# A nanobody against a DUF4286 family protein

The site on this DUF4286 family protein from Planctomycetota posed a problem of mixed chemistry. Small alanines and prolines lay among long, charged arginines and glutamates, so a binder had to cover nonpolar surface while accommodating the charges beside it.

Target sequence: MNAPALYEVEATFADHTVAERWVRWMLDEHITEVCRCGATMGRLIRIDGEKVRYVAQYEFASPGQLENYLQHHAPRLRAEGASRFPLELVSYSRRTGIILRPGG

Starting nanobody sequence: QVQLVESGGGLVQAGGSLRLSCAASGFLSPFDVVHWYRQAPGKEREWVAAILLLNSSTHYADSVKGRFTISRDNAKNTVYLQMNSLKPEDTAVYYCNVLTFLSPDDLEQYWGQGTQVTVSA

Co-folded model of the target and the binder:
């Protein structure tokens, strides 16, 4: 099965200032690096509501390409993020899926 | 399993320096992150500094930038926190922490018992 795969990382913050630094890092460096490591696209979404929340969405060409990313690149990239933004400052939730049909 | 022992705390006058050590027993992965945290009486624990073992990149809380330096010695499996220009506000118990990932969504943290730093006016 060669359907595209989705990888989402939701980030929640207590502090707007920390979130602003994280968003800048995401947009300036990290999303580009995820794409260099196999994602076919990446974007950052600010989630409406009282909580300070963002979702990074990544698409991969297939579940196999996502699995390759998760095995060979994601450990380094998570460690780099955790060294910049300790888990006391940001809470993450992650999910994966298969894209069944593009919207339209 | 990792065990951490902090040392180097003590009493120092404002403007002085101390060097904290965190000796790790057990295996540390290149993907582990070593942090220093501190907790003052009546306050929540506060992140201070981090070093990524893979490439020794370092990051600091704004309150300590330019005054504190985190570093490592691979031969001794030890991480240091050099604290310069100390202020009474730096008074706290300082904790070493190792963050390791078991899987993408499964992580583990190891904590030392802490070392007291007291900065007198």
């Amino acid at each position: 099965m060669n359907a595209p795969a989705l990888y989402e990382v939701e980030a929640t913050f207590a502090d707007h200032t920390v979130a602003e630094r994280w968003v800048r890092w995401m947009l300036d460096e990290h999303i580009t690096e995820v794409c260099r490591c196999g994602a076919t696209m990446g974007r950052l979404i600010r989630i409406d509501g009282e909580k300070v929340r963002y979702v990074a969405q990544y698409e991969f060409a297939s579940p196999g390409q996502l699995e390759n990313y998760l095995q060979h690149h994601a450990p380094r990239l998570r460690a780099e993020g955790a060294s910049r933004f300790p888990l006391e400052l940001v809470s993450y939730s992650r999910r994966t899926g298969i894209i069944l049909r593009p919207g339209g | 399993q990792v065990q951490l022992v902090e040392s180097g705390g003590g009493l120092v006058q404002a403007g002085g320096s101390l060097r904290l050590s965190c000796a790790a027993s057990g295996f540390l992965s290149p993907f582990d992150v070593v942090h220093w945290y501190r907790q003052a009486p009546g306050k929540e624990r506060e992140w201070v500094a981090a070093i990524l073992l893979l490439n020794s990149s370092t990051h600091y809380a704004d309150s300590v930038k330019g005054r504190f330096t985190i570093s490592r010695d691979n031969a001794k499996n030890t991480v240091y926190l050099q604290m310069n220009s100390l202020k009474p506000e730096d008074t706290a118990v300082y904790y070493c922490n190792v963050l390791t990932f078991l899987s993408p969504d499964d992580l583990e943290q190891y904590w030392g018992q802490g070392t007291q730093v007291t900065v007198s006016a």

All structures and changes in binding described here were computational predictions, not experimental observations. Residues were numbered sequentially along each chain, without an antibody numbering scheme. Each trial made replacements in the template, meaning the best nanobody so far, and was compared with it.

## The helical face and the adjoining loop

In trial 1, threonine in place of Val33, in the binder's CDR1, sharply decreased predicted affinity. Valine had rested against the target's helical Ala79, Ala82 and Ser83, whereas the variant could not be placed reliably. Threonine has nearly the same shape, so its hydroxyl was probably ill suited to this largely nonpolar patch.

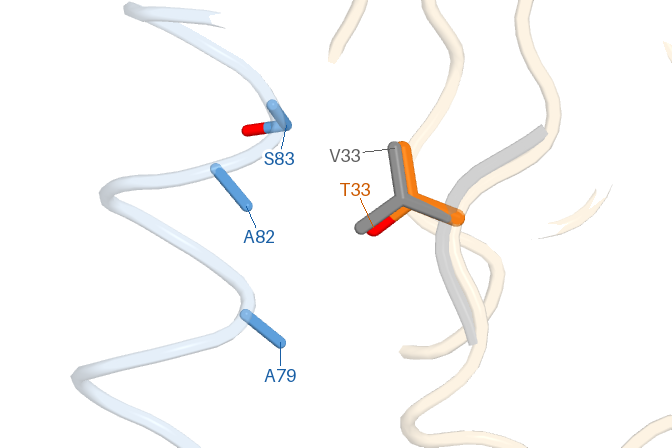
Threonine (orange) in place of Val33 (gray), overlaid on the earlier pose, with target Ala79, Ala82 and Ser83 (blue). Only one of the repeated predictions is pictured each time, with dashes for its possible hydrogen bonds; a bond that most other predictions lack is treated as absent in the text.

Trial 2 put phenylalanine in place of CDR3's Leu99 and gave a much poorer predicted binder. Leucine had met Leu87 in the target's loop, but no dependable arrangement emerged with the ring. Both side chains are hydrophobic, which suggested a problem of size or shape.

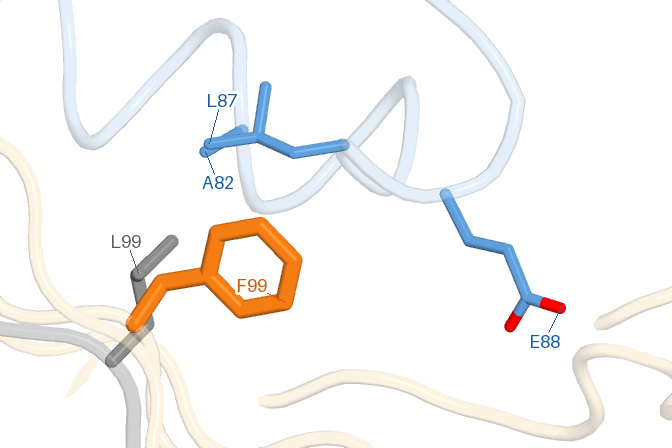
Phenylalanine in place of Leu99, with target Ala82, Leu87 and Glu88.

Trial 3 combined aspartate in place of CDR2's His59 with phenylalanine in place of Leu99, and greatly underperformed in silico. Histidine had lain against target Ser83 and Arg84; the variant's position was uncertain. Aspartate might have paired with that arginine, but it did not rescue the phenylalanine replacement, and its own effect remained unknown.

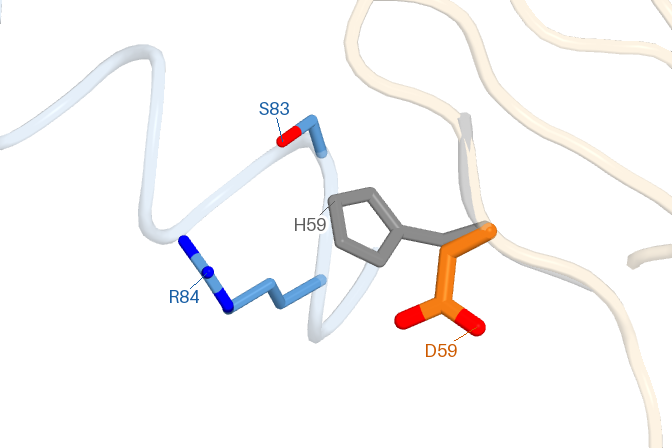
Aspartate in place of His59, overlaid on the earlier pose, with target Ser83 and Arg84.

With histidine in place of Leu52 and leucine in place of Phe101, trial 4 showed a steep decrease in predicted affinity. The original residues, in CDR2 and CDR3, had covered target Ala79 and Glu80, and Arg78 and Ala82, respectively. No trustworthy complex was obtained, and either change in shape could have disturbed the fit along the helix.

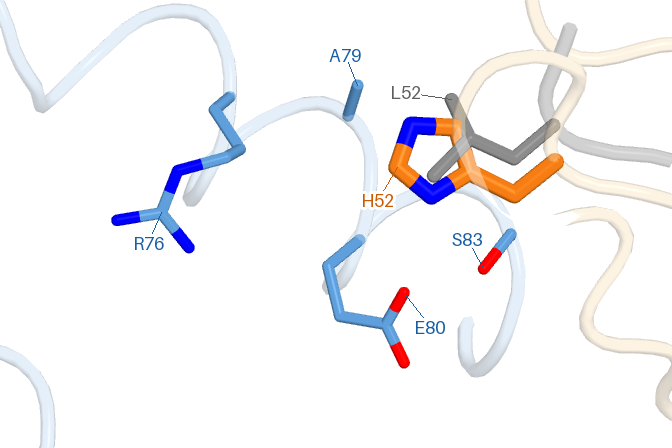
Histidine in place of Leu52, with target Arg76, Ala79, Glu80 and Ser83.

Trial 5, with glutamate in place of both Phe31 and Phe101, was a far poorer predicted binder. CDR1's Phe31 had covered target Pro75 and Arg76, so each ring had an arginine neighbor. The variant found no convincing orientation, suggesting that complementary charge could not make up for the combined loss of nonpolar surface.

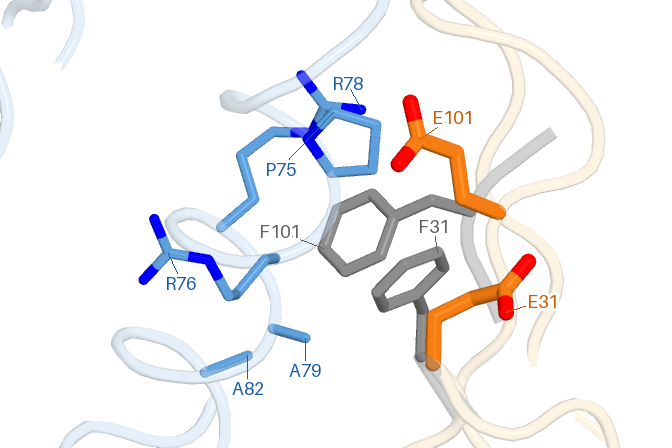
Glutamate in place of Phe31 and Phe101, overlaid on the earlier pose, with target Pro75, Arg76, Arg78, Ala79 and Ala82.

## Contacts across the three binding loops

Tyrosine in place of Phe101 and glutamine in place of Ser103 left predicted affinity essentially unchanged in trial 6. The ring stayed against target Arg78 and traded Ala82 for Ala79, while glutamine, like serine, only grazed Arg78. The binder's Pro104 also reached target Leu70. These shifts brought no net advantage, and the starting design remained the template.

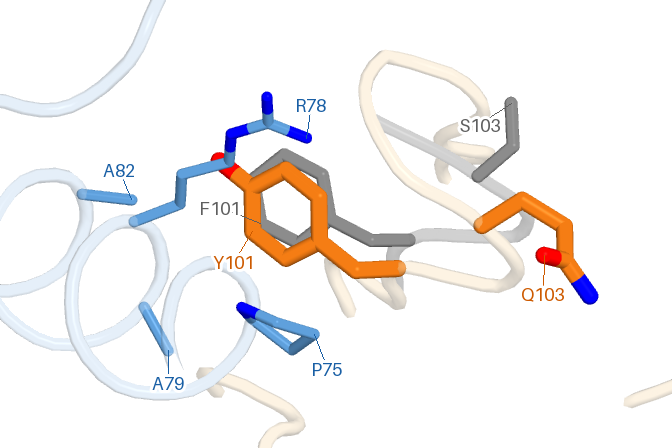
Tyrosine in place of Phe101 and glutamine in place of Ser103, with target Pro75, Arg78, Ala79 and Ala82.

Trial 7 placed isoleucine at Phe31 and valine at Leu99, and underperformed in silico. Neither smaller side chain held a consistent contact, giving up the hold those positions had on target Pro75, Arg76 and Leu87. The binder's Phe101 gained target Ala79, its Pro104 exchanged packing against Arg78 for a backbone hydrogen bond, and its Asp105 formed a salt bridge to that arginine. These gains apparently did not cover the losses.

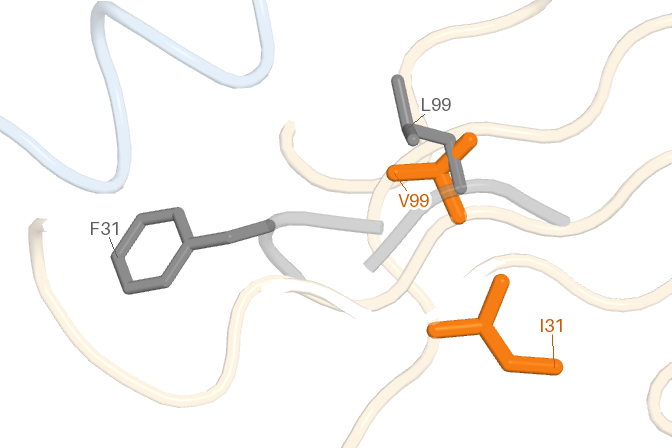
Isoleucine in place of Phe31 and valine in place of Leu99, with the old binder overlaid on the new pose.

Predicted affinity decreased greatly in trial 8, with tyrosine in place of Val33. Valine's fit against target Ala79, Ala82 and Ser83 gave way to an unresolved binding mode. Taken with the threonine result, this suggested a snug site that needed a side chain both small and nonpolar.

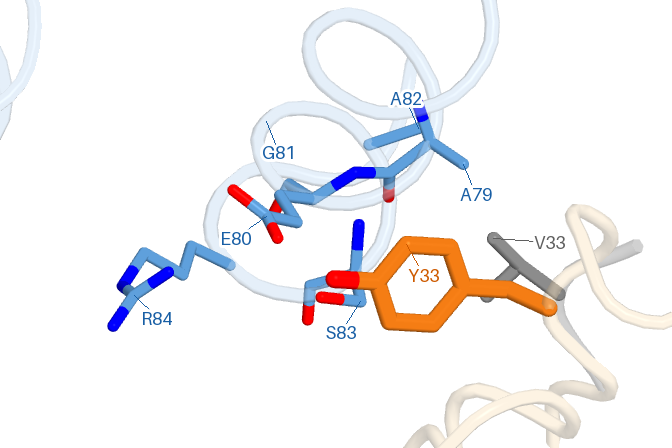
Tyrosine in place of Val33, overlaid on the earlier pose, with target Ala79 through Arg84.

Isoleucine in place of CDR1's His35, together with aspartate in place of CDR3's Pro104, made trial 9 a poorer predicted binder. Isoleucine kept the contact with target Pro86. Where proline had leaned on target Arg78, aspartate made a backbone hydrogen bond to it, hydrogen-bonded to Tyr7 and touched Leu70 and Ala74.

The binder's Tyr37, Trp47 and Phe101 also gained interactions with target Glu88, Leu89 and Ala79, respectively, but its framework Arg45 lost the salt bridge to Glu88. That loss, or the cost of partly burying aspartate, may have outweighed the additions.

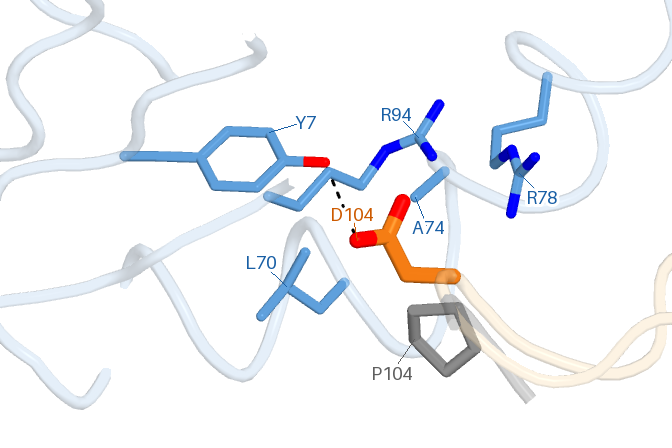
Aspartate in place of Pro104, with target Tyr7, Leu70, Ala74, Arg78 and Arg94.

Trial 10 introduced isoleucine in place of Val33 and lysine in place of Leu52, and underperformed badly in silico. Both original residues had touched target Ala79, and the variant could not be positioned with confidence. Crowding against the helix was plausible, although neither replacement could be singled out.

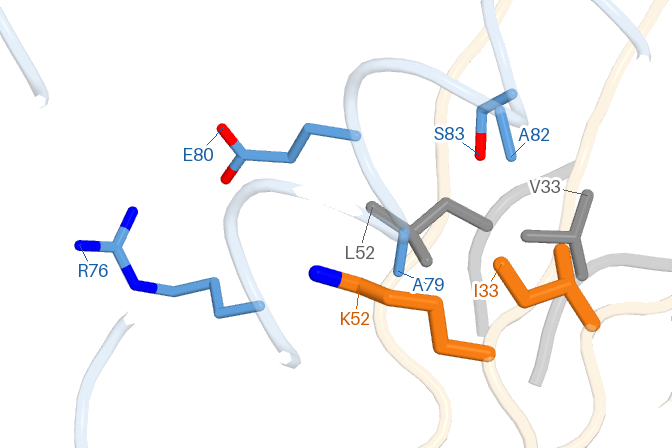
Isoleucine in place of Val33 and lysine in place of Leu52, with target Arg76, Ala79, Glu80, Ala82 and Ser83.

Arginine in place of Leu52, alone in trial 11, also caused a large decrease in predicted affinity. Leucine had touched target Ala79 and Glu80, yet the chance of a salt bridge to the glutamate yielded no credible complex. Arginine may have been too long, or repelled by the target's nearby Arg76.

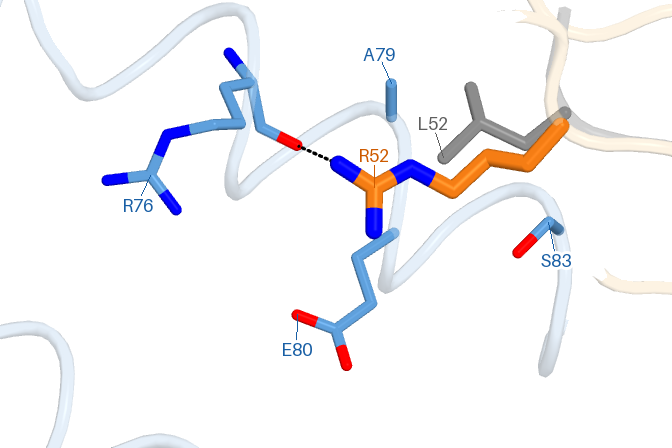
Arginine in place of Leu52, with target Arg76, Ala79, Glu80 and Ser83.

## Around the target's Arg78 and along its helix

In trial 12, tryptophan in place of Pro104 increased predicted affinity. Proline had packed only against target Arg78. Tryptophan made a backbone hydrogen bond to that residue and spread across the target's helical Leu70 and strand residues Tyr7, Arg94 and Thr96, while the binder's Phe101 gained Ala79. The broad indole probably covered surface that neither proline nor aspartate could. This variant became the template.

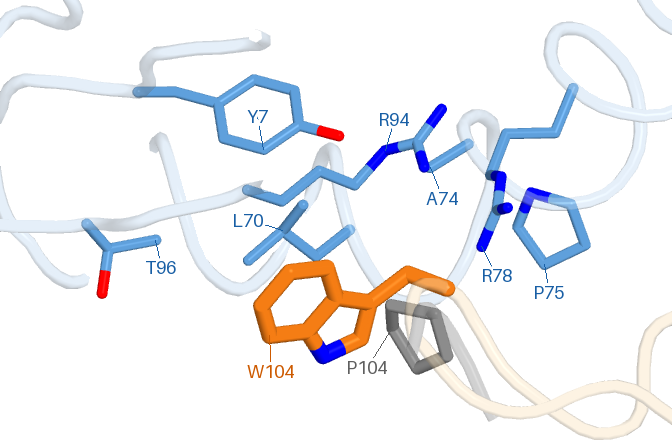
Tryptophan in place of Pro104, with target Tyr7, Leu70, Ala74, Pro75, Arg78, Arg94 and Thr96.

Glutamate in place of CDR3's Asp106 performed about as well as the template in silico in trial 13. Both acids merely brushed target Arg78, so the extra length appeared to offer nothing, and it was not retained.

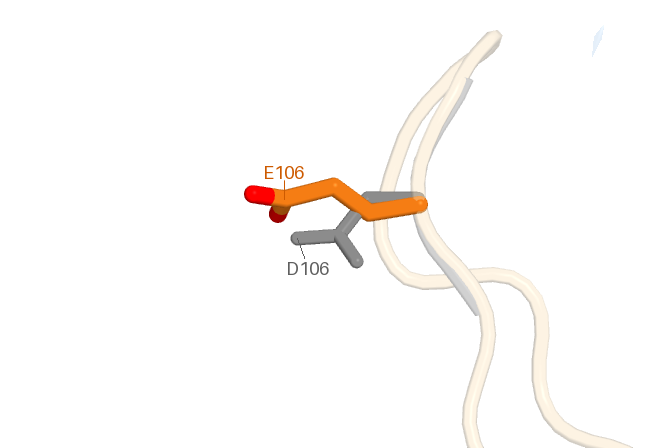
Glutamate in place of Asp106.

Trial 14, with isoleucine in place of Phe101 and asparagine in place of Asp105, was a better predicted binder. Isoleucine kept target Arg78 and Ala79 and exchanged Ala82 for Pro75. Asparagine skimmed Arg78, as aspartate had, and also Arg94. The binder's Ser103 and Asp106 gained backbone hydrogen bonds to Arg78, suggesting that CDR3 had settled more closely around it. The two replacements could not be credited separately, and both entered the template.

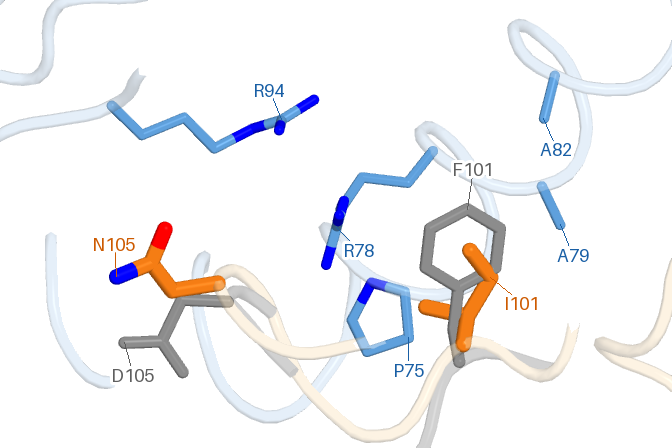
Isoleucine in place of Phe101 and asparagine in place of Asp105, with target Pro75, Arg78, Ala79, Ala82 and Arg94.

Predicted affinity held steady in trial 15, with serine in place of Asp106. The backbone hydrogen bond to target Arg78 survived, implying that the negative charge was dispensable. The template stayed as it was.

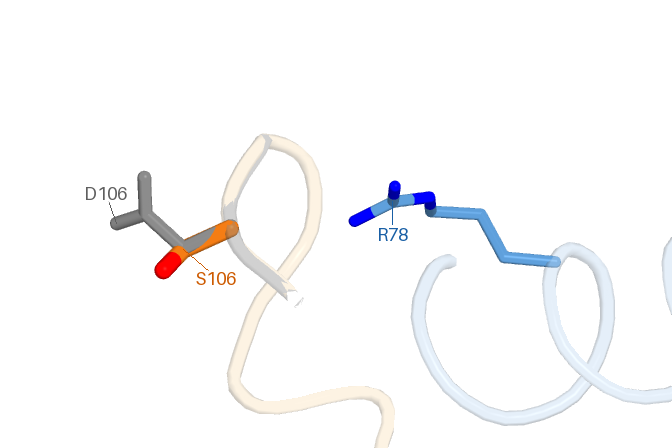
Serine in place of Asp106, with target Arg78.

Trial 16 put asparagine in place of Leu52 and roughly matched the template in silico. Leucine's packing against target Ala79 and Glu80 dwindled to light contact with those residues and Ser83. Close hydrophobic packing thus seemed optional here, and arginine's earlier difficulty more likely reflected bulk or charge. Leucine was kept.

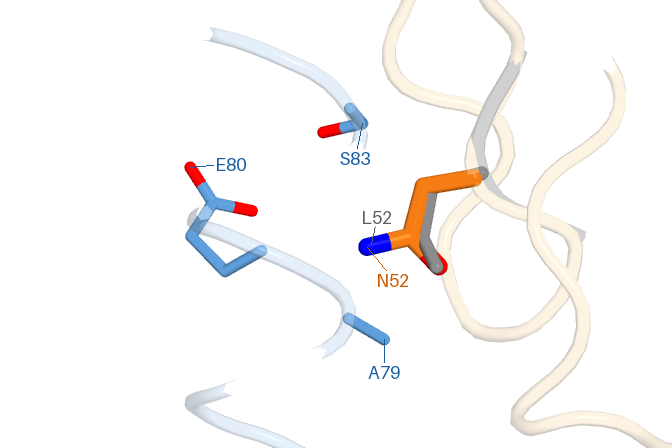
Asparagine in place of Leu52, with target Ala79, Glu80 and Ser83.

Serine in place of Asp106 and glutamine in place of Leu107 outperformed the template in silico in trial 17. Serine preserved the backbone bond to target Arg78. Glutamine maintained leucine's contact with target Leu87 and added a hydrogen bond to Arg78. Because serine alone had been neutral, the gain probably came from glutamine, whose methylenes can pack while its amide accepts a hydrogen bond. Both were carried forward.

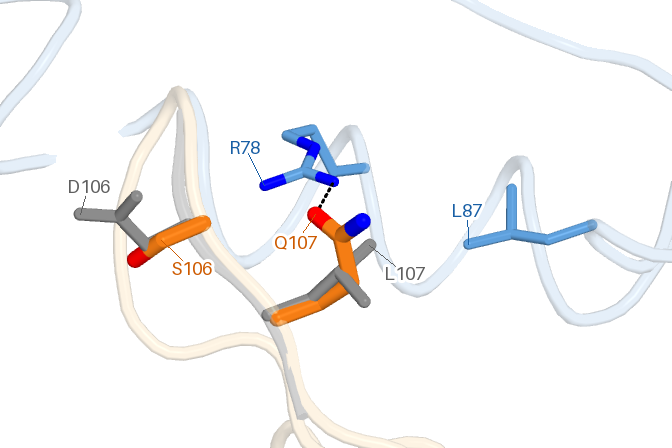
Serine in place of Asp106 and glutamine in place of Leu107, with target Arg78 and Leu87.

In trial 18, isoleucine in place of Phe31 and alanine in place of Ser106 decreased predicted affinity severely. The old residues had supplied packing on target Pro75 and Arg76 and a backbone bond to Arg78; the variant had no reliable placement. Alanine could in principle make the same backbone bond, and isoleucine had lost contact in trial 7, so removal of the ring was the likelier cause, though it was never tested alone.

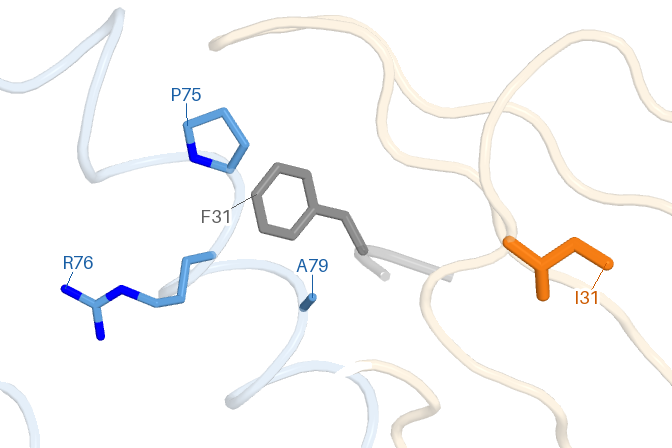
Isoleucine in place of Phe31, overlaid on the earlier pose, with target Pro75, Arg76 and Ala79.

## The whole interface

The best design came from trial 17 and was a far better predicted binder than the start. It carried Ile101, Trp104, Asn105, Ser106 and Gln107, all in CDR3. Its confidently modelled interface also included a salt bridge from framework Asp62 to target Arg21.

Final nanobody sequence: QVQLVESGGGLVQAGGSLRLSCAASGFLSPFDVVHWYRQAPGKEREWVAAILLLNSSTHYADSVKGRFTISRDNAKNTVYLQMNSLKPEDTAVYYCNVLTILSWNSQEQYWGQGTQVTVSA

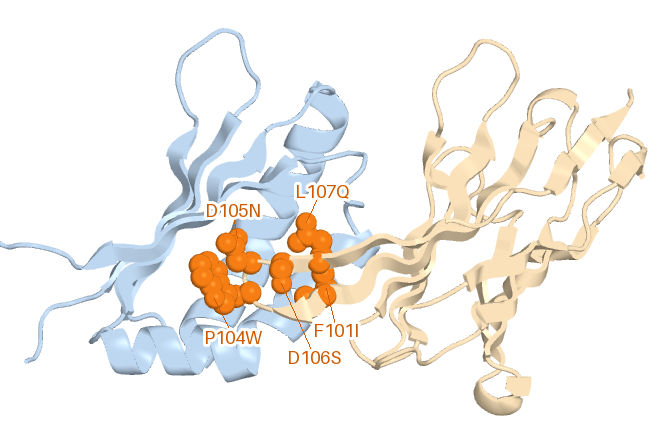
The final complex, with the target pale blue, the binder pale orange and the replaced side chains as orange spheres.

Against the target's helix, the predictions favored a small nonpolar valine at binder position 33 and, less certainly, an aromatic ring at 31. Against its loop, they favored leucine at 99, and the best design preserved the salt bridge from binder Arg45 to target Glu88. They disfavored threonine or tyrosine at 33, phenylalanine at 99, a long cation at 52 and paired acids at 31 and 101.

The predicted gains lay around target Arg78: a broad aromatic residue at binder position 104 reaching the strands, isoleucine at 101 together with asparagine at 105, and glutamine at 107 spanning target Arg78 and Leu87. In these models, the arginine was best served by packing and hydrogen bonds, largely from the CDR3 backbone, with no need for an opposing charge.